The target is a transposase IS200-like domain-containing protein from Chloroflexota.

Target sequence: MGEQHTKHVTYKIADHFVWCPTYRKAVLTGDVAQFVESEMRRLCEENKWAIGALQVQEDHVHLFLSAESRTAPSLLANTLKGITARQVFKRFPEVKRQLWGGSFWSRSYYVGTVGDMTEATVKKYLELGQG

Starting nanobody, numbered sequentially along the chain: QVKLEESGGGLVQAGGSLRLSCAASGSTSILSRIGWFRQAPGKEREFVADITLSRGTTYYADSVKGRFTIYRDNYKNTVYLQMNSLKPEDTAVYYCNADIRNVFEEYWGQGTQVTVSS

Here is the predicted structure of the unmutated complex.
């Protein structure tokens, strides 16, 4: 029976994060999207947060993380969102104009465990209006 | 604390080349990336290029792609900007910039003048 397999899989991918740019603006395109993905991968590597999957869409980000210790989801999200926002505005100042001088990311994010994840739950978060 | 010292600026004719150096000293293990910005008279400071210290991933502004190359020397905590095919439009003060890992802090150098004559 797959107790070792089930236990091993369950604890390797602990969290699924979803978050959006402010107003769910489709600003994650071209060089901006490429840069955001690269920066998130670098930050995860520096913090030893193993990426299970990372998907940058034009108006939201999916990130599946596994953490050996149970680091608070807010610390993970604030680190990734805070630093990438600053770096995007440094390199792509025109994006800040597109957002009327506001924040790059919406303040909110979704986080759940992989065992509780459904496509419907993520879709509901994305459809609730993020701004 | 971290200190950034730029060097290698100067006067060069259009079509020429220069290599800028940014030497980082102090608590350099906390840095995540080092790069270059420039500011021409009467213009806003603009991004030129940077490189991550973990994987060496490079990024360039469109105006310098194909002409400028950024690279690093880990042994000396030095980042270089090789500038080829220089144009008068590249005339600016070039500033080294370094970001600190996991925080919203950065360091700036004092700048080095690059002047490209026609």
């Amino acid at each position: 029976m797959g107790e070792q397999h089930t236990k091993h899989v369950t604890y390797k991918i602990a969290d699924h994060f979803v978050w959006c740019p402010t107003y769910r603006k489709a600003v994650l395109t071209g060089d901006v999207a490429q840069f955001v993905e690269s920066e998130m991968r670098r930050l995860c590597e520096e913090n030893k947060w193993a990426i299970g999957a990372l998907q940058v869409q034009e108006d939201h980000v999916h990130l599946f993380l596994s953490a050996e210790s149970r680091t608070a989801p807010s610390l993970l999200a604030n680190t990734l969102k805070g630093i990438t926002a600053r770096q995007v505005f440094k390199r792509f100042p025109e994006v800040k104009r597109q957002l009327w001088g506001g924040s790059f990311w919406s303040r909110s994010y979704y986080v759940g465990t992989v065992g509780d994840m459904t496509e419907a739950t993520v879709k509901k978060y994305l459809e609730l209006g993020q701004g | 604390q971290v200190k950034l010292e730029e060097s290698g600026g100067g006067l060069v004719q259009a079509g020429g080349s220069l290599r800028l150096s940014c030497a980082a000293s102090g608590s350099t293990s906390i840095l995540s990336r080092i790069g270059w910005f420039r500011q021409a008279p009467g213009k806003e400071r603009e991004f030129v290029a940077d490189i991550t210290l973990s994987r060496g991933t490079t990024y360039y502004a469109d105006s310098v792609k194909g002409r400028f190359t950024i690279y690093r020397d880990n042994y000396k905590n030095t980042v270089y900007l090789q500038m080829n095919s220089l144009k008068p439009e590249d005339t600016a003060v070039y500033y080294c910039n370094a970001d600190i890992r996991n925080v919203f802090e950065e360091y700036w150098g004092q700048g080095t003048q690059v002047t490209v004559s026609s």

All structures and changes in binding described here come from computation, not experiment.

## Design 1: Y59V+E106D

In the starting nanobody, CDR2 residue Y59 lies against target F35 and R91 and hydrogen-bonds to S38. E106, in CDR3, forms salt bridges with target R86 and K90. With both side chains shortened, predicted binding is improved, and this design becomes the template.

V59 now touches target F92. D106 keeps only the K90 bridge, and binder D99 loses its bridge to target R86. A compact hydrophobic residue may fit this aromatic patch better than tyrosine, although the two substitutions cannot be credited separately.

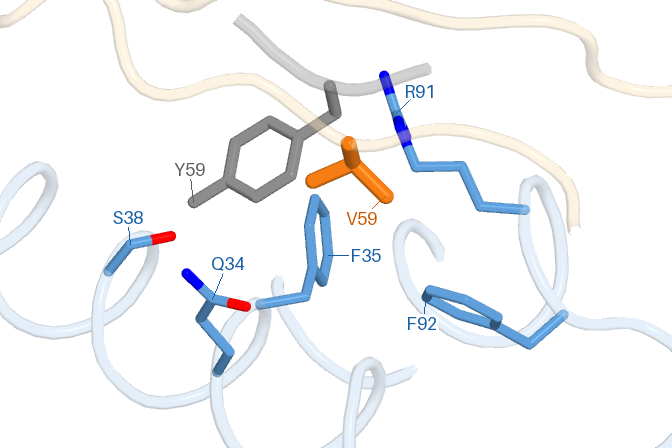
Y59V near target Q34, F35, S38, R91 and F92, with the old side chain gray, the new one orange and target residues blue. Throughout, dashed lines are the polar contacts of just the one model drawn; the discussion ignores those that don't recur across predictions.

## Design 2: N97Y+F104I

Both positions are in CDR3. N97 hydrogen-bonds to target K90, while F104 rests on target G82, I83 and R86. The design comes out far behind in the prediction.

No reliable binding mode emerges. Tyrosine may be too large beside the lysine, or isoleucine may cover the helix surface less well than a flat ring.

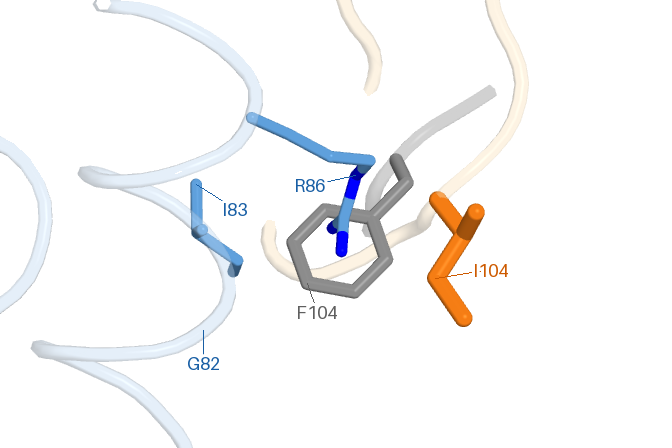
F104I beside target G82, I83 and R86.

## Design 3: D50F+R101T

D50 in CDR2 forms a salt bridge with target R91, and R101 in CDR3 forms one with target E46. Replacing them is expected to hurt considerably.

The nanobody can no longer be placed with confidence. A likely reason is that each substitution removes a complementary charge, one from a basic part of the site and one from an acidic part.

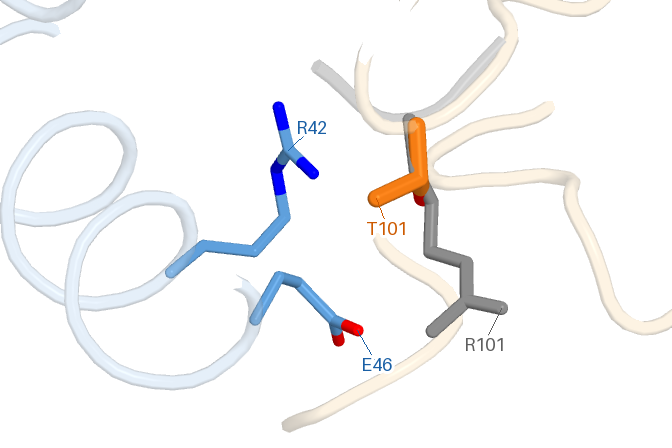
R101T overlaid on the template's pose, with target R42 and E46.

## Design 4: S32F+V103A

S32 in CDR1 sits against target R42, and V103 in CDR3 only grazes target I83. This design is expected to be a stronger binder and takes over as the template.

F32 stays on target R42, perhaps offering the arginine a broader surface, while A103 lightly brushes target I83 and R86. Elsewhere, binder E44 gains a salt bridge to target R97, and binder D106 and W108 meet target R86 and K90, respectively. Binder K65, D99 and R101 lose their bridges to target D31, R91 and E46. This mixed exchange does not clearly explain the gain.

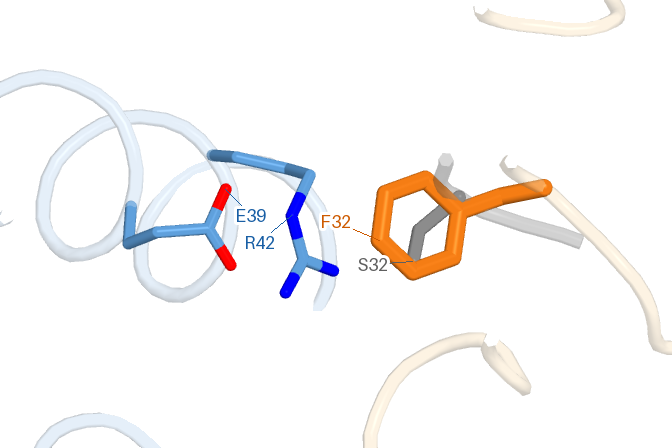
S32F next to target E39 and R42.

## Design 5: S54Q+N102I

S54 in CDR2 has no consistent partner, whereas N102 in CDR3 hydrogen-bonds to target N47. Predicted binding is sharply reduced.

The nanobody shifts. Q54 reaches target E46 and makes a backbone hydrogen bond, but I102 finds no lasting contact. Binder F32 picks up target L43 and E46, and binder R33 picks up Q87, while binder R101 leaves target E46 and F104 leaves G82 and I83. Losing the polar side chain at 102 may unsettle CDR3.

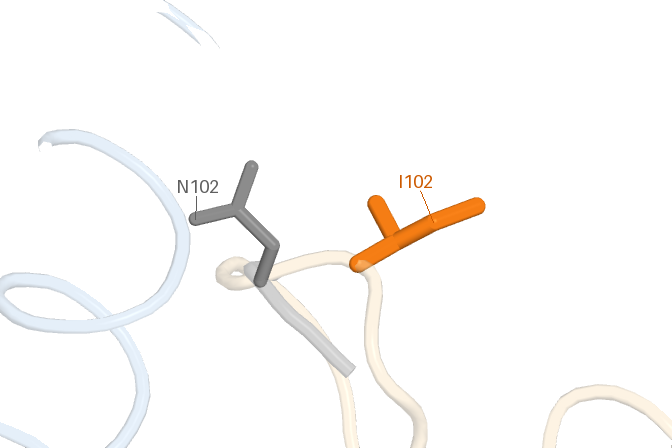
N102I, with the template overlaid on this design's pose and no target residue near enough to draw.

## Design 6: N97S+D106Y

Binder N97 hydrogen-bonds to target K90, and binder D106 now bridges both R86 and K90. The prediction puts this pair well behind the template.

There is no trustworthy complex to inspect. Serine may be too short to reach the lysine and tyrosine carries no negative charge, so target K90 could lose two partners at once.

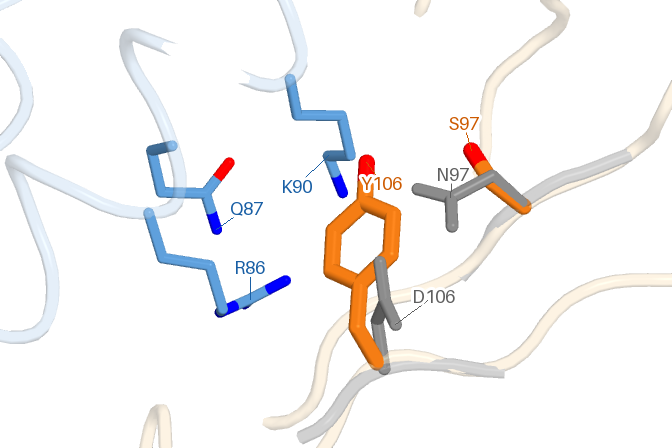
N97S+D106Y overlaid on the template's pose, with target R86, Q87 and K90.

## Design 7: F32W+N102I

The ring of binder F32 lies on target R42, and binder N102 supplies the hydrogen bond to target N47. The result is expected to be a much weaker binder.

Its position on the target is uncertain. N102I is shared with design 5, which casts suspicion on a hydrophobic residue there, though the larger tryptophan could also crowd the interface.

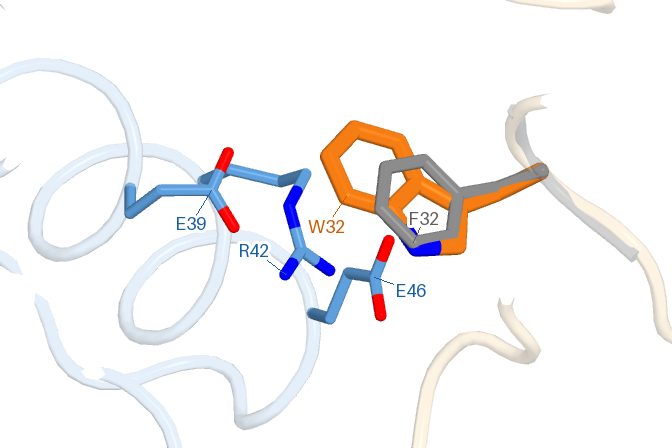
F32W overlaid on the template's pose, with target E39, R42 and E46.

## Design 8: F32R+N97D

Charges replace two neutral binder residues: F32, which touches target R42, and N97, which hydrogen-bonds to target K90. Predicted binding falls steeply.

R32 forms a salt bridge with target E46, and D97 forms one with target K90. However, R32 also sits near the like charge of target R42, and binder R33 approaches target K90. Binder R101 loses contact with target E46, and binder D106 trades its packing on R86 for K90. Repulsion and competition for partners may outweigh the new bridges.

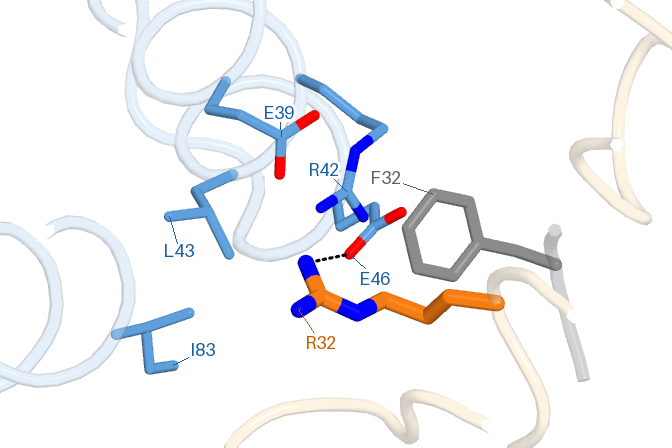
F32R among target E39, R42, L43, E46 and I83.

## Design 9: F32S+R33S

In CDR1, F32 covers target R42, and R33 forms a salt bridge with target E39 despite the nearby positive charges of R42 and R91. The two serines are expected to hurt a great deal.

No convincing pose is found. Serine at 32 was compatible with the interface in design 1, so losing the bridge from R33 is the more plausible cause.

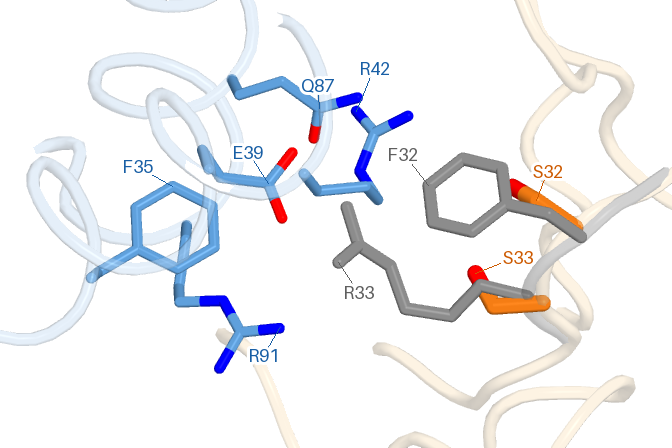
F32S+R33S overlaid on the template's pose, with target F35, E39, R42, Q87 and R91.

## Design 10: S54Q+D99A+A103I

Binder S54 has no regular contact, D99 bridges target K90, and A103 just brushes target I83 and R86. This combination trails far behind in the prediction.

The model settles on no dependable arrangement. Removing an acid beside the lysine is a plausible cost, as is adding bulk at 103, but the three effects cannot be separated.

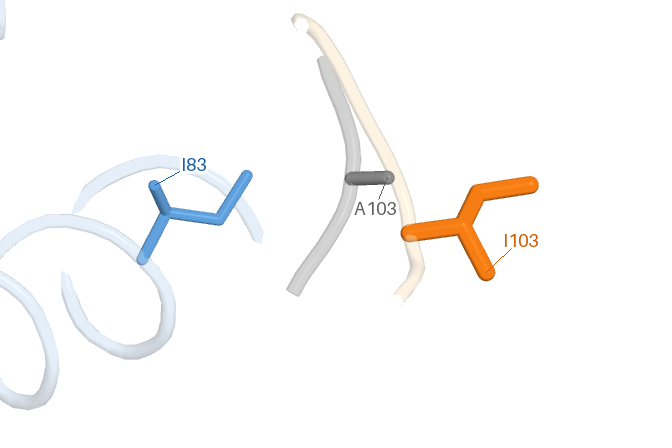
A103I overlaid on the template's pose, with target I83.

## Design 11: F32L+F104Y

Binder F32 rests on target R42. Binder F104 covers target G82 and I83 and makes a backbone hydrogen bond with R86. With these conservative substitutions, predicted binding is reduced.

L32 still touches target R42, and Y104 keeps I83 and the hydrogen bond but loses G82. Binder D106 and W108 lose their packing on target R86 and K90. Binder K65 and D99 regain bridges to target D31 and R91, and binder R33 touches R91. The added hydroxyl may sit poorly near the glycine, although leucine could share the cost.

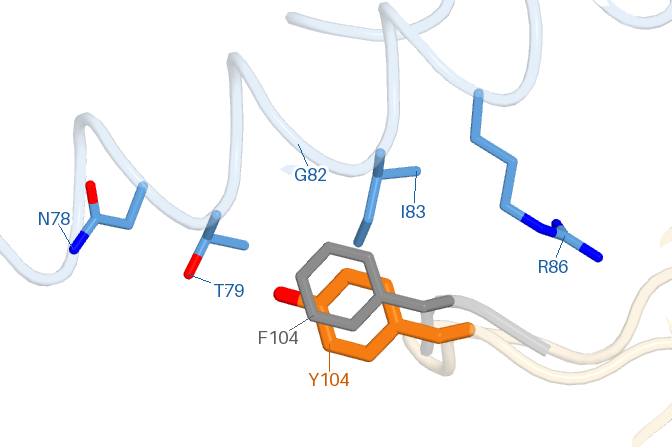
F104Y beside target N78, T79, G82, I83 and R86.

## Design 12: N102S+D106R

Binder N102 hydrogen-bonds to target N47, and binder D106 pairs with target R86 and K90. The design is expected to bind far more weakly.

It yields no credible binding mode. Reversing the charge at 106 would put an arginine against two positive side chains, which seems the likeliest problem. The effect of the shorter residue at 102 is unresolved.

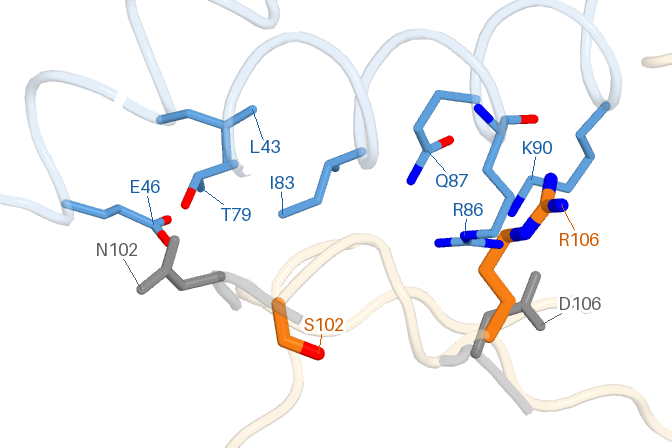
N102S+D106R overlaid on the template's pose, with target residues including E46, R86, Q87 and K90.

## Design 13: D99S+F104T

Binder D99 pairs with target K90, while binder F104 lies over target G82 and I83. Small polar replacements bring a large drop in predicted binding.

The pose moves, leaving S99 faintly touching target P73 and T104 against target R107 and S108. Binder D106 also stops packing against target R86. Without the acid and the ring, CDR3 apparently loses its hold on this helix.

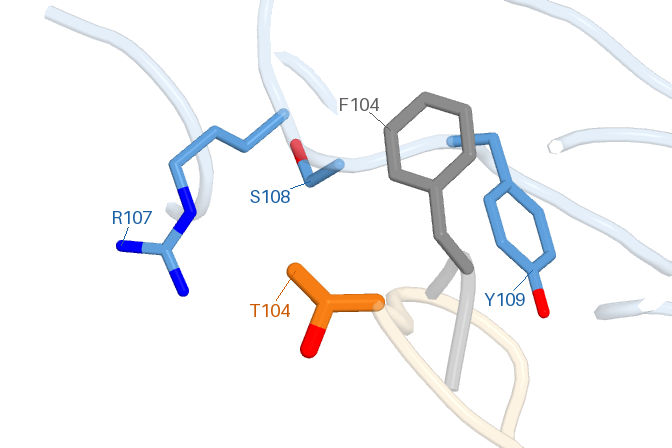
F104T near target R107, S108 and Y109, with the template overlaid on this design's pose.

## Design 14: F32S+S54Q+I100D

Binder F32 contacts target R42, but neither S54 in CDR2 nor I100 in CDR3 has a stable partner. The design comes out ahead in the prediction and becomes the template.

In a shifted pose, S32 still meets target R42, Q54 grazes target E45, and D100 has no steady contact. Binder R33 gains packing on target F35 and a hydrogen bond to S38, and framework F37 reaches target R91. Binder N102 loses target N47, and binder F104 leaves G82 and I83.

The benefit may come from this reseating, since the substituted residues add little direct contact. Evidently F32 is dispensable here, and S54Q need not explain the setbacks in designs 5 and 10.

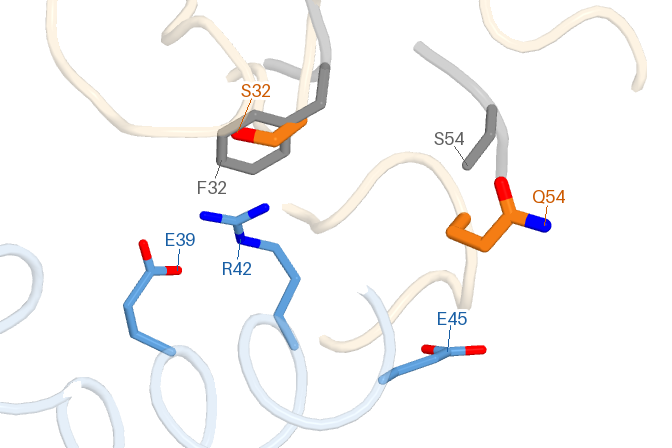
F32S+S54Q with target E39, R42 and E45.

## Design 15: V59Y+A103V+E106 restored

The substitutions V59Y+A103V+D106E return three binder positions to their starting residues. In the template, V59 lies against target Q34 and F35, A103 touches Q87, and D106 bridges K90. Predicted binding is greatly reduced.

No pose is well supported. All three side chains grow, so the shifted interface may lack room for at least one. The design differs from the start only by S54Q+I100D, suggesting that any benefit from that pair depends on the earlier substitutions.

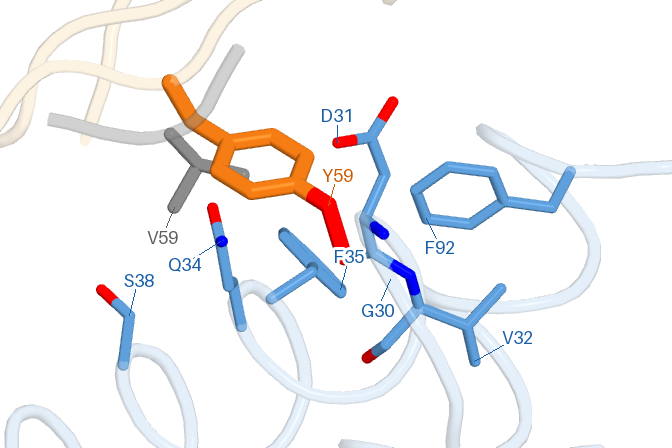
V59Y among target residues including D31, Q34, F35, S38 and F92.

## Design 16: S32T+R33Y

Binder S32 touches target R42. Binder R33 lies on target F35, hydrogen-bonds to S38 and bridges E39. The substitutions are expected to hurt.

The nanobody adopts a different pose, with T32 on target I83 and Y33 hydrogen-bonding to target Q87 and K90. Tyrosine finds partners but cannot replace the charge pairing with E39. Together with design 9, this suggests that R33 helps position CDR1.

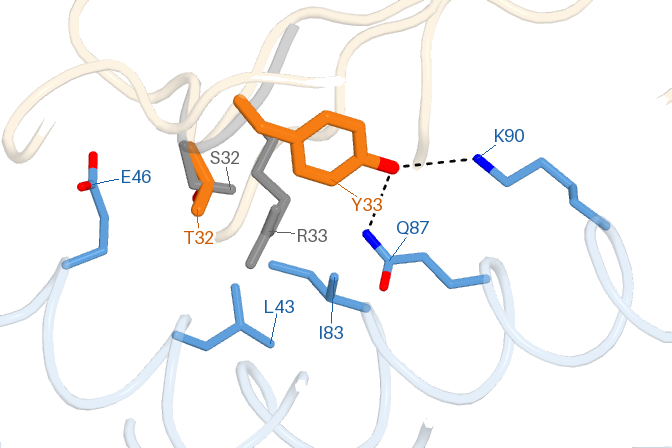
S32T+R33Y near target L43, E46, I83, Q87 and K90, with the template overlaid on this design's pose.

## Design 17: V59Y+A103F

Aromatic rings replace binder V59, which contacts target Q34 and F35, and binder A103, which contacts target Q87. This design is expected to be a considerably weaker binder.

Its placement is unreliable. As in design 15, positions 59 and 103 grow together, so crowding is plausible but cannot be assigned to either.

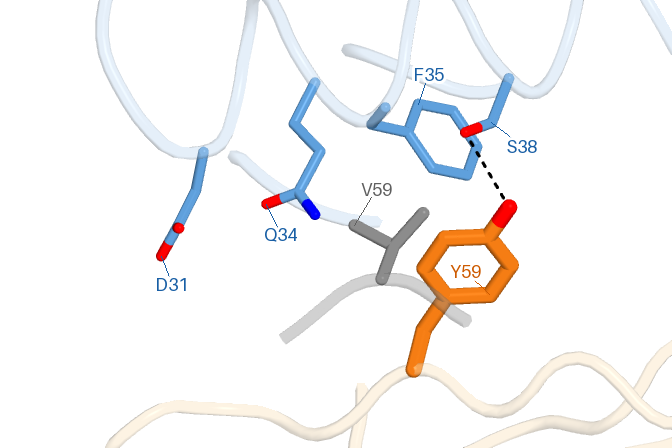
V59Y beside target D31, Q34, F35 and S38.

## What the predictions favor

Design 14 is the best overall, with a confidently modelled interface and far better predicted binding than the start. It carries S54Q+Y59V+I100D+V103A+E106D, with position 32 back at serine.

Final sequence: QVKLEESGGGLVQAGGSLRLSCAASGSTSILSRIGWFRQAPGKEREFVADITLQRGTTVYADSVKGRFTIYRDNYKNTVYLQMNSLKPEDTAVYYCNADDRNAFEDYWGQGTQVTVSS

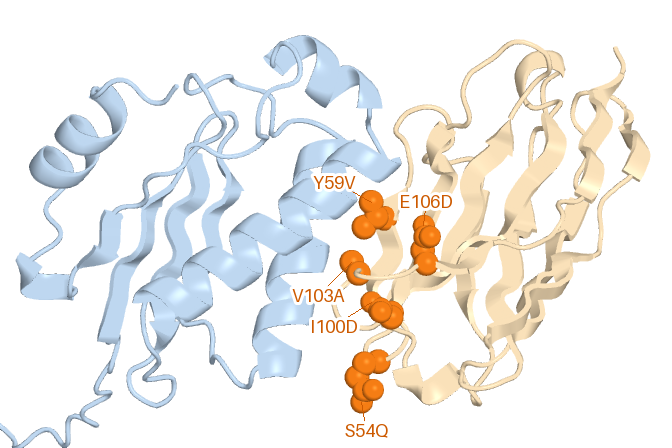
The final complex, with the target pale blue, the binder pale orange and side chains that differ from the start as orange spheres.

The site is mostly helical and highly charged, and the predictions favor acidic and polar partners for its basic stretch. Binder D50, D99 and D106 pair with target K90 or R91, and binder N97 hydrogen-bonds to K90. On the acidic side they favor arginines, with binder R33, R55 and R101 meeting target E39, E45 and E46, respectively.

Hydrophobic contacts complete the interface. Framework F37 and F47 cover target K90, R91 and F92, and binder F104 lies against target R86. Small residues are preferred at binder positions 59 and 103, where valine meets target Q34 and F35 and alanine meets Q87. Serine or phenylalanine can serve at binder position 32, depending on context.

The predictions disfavor removing established charge pairs, adding positive charge beside target R42, R86 or K90, and enlarging binder positions 59 and 103. They also lean against replacing binder N97, N102 or F104. Because every design changes several residues, these preferences are inferences from combinations.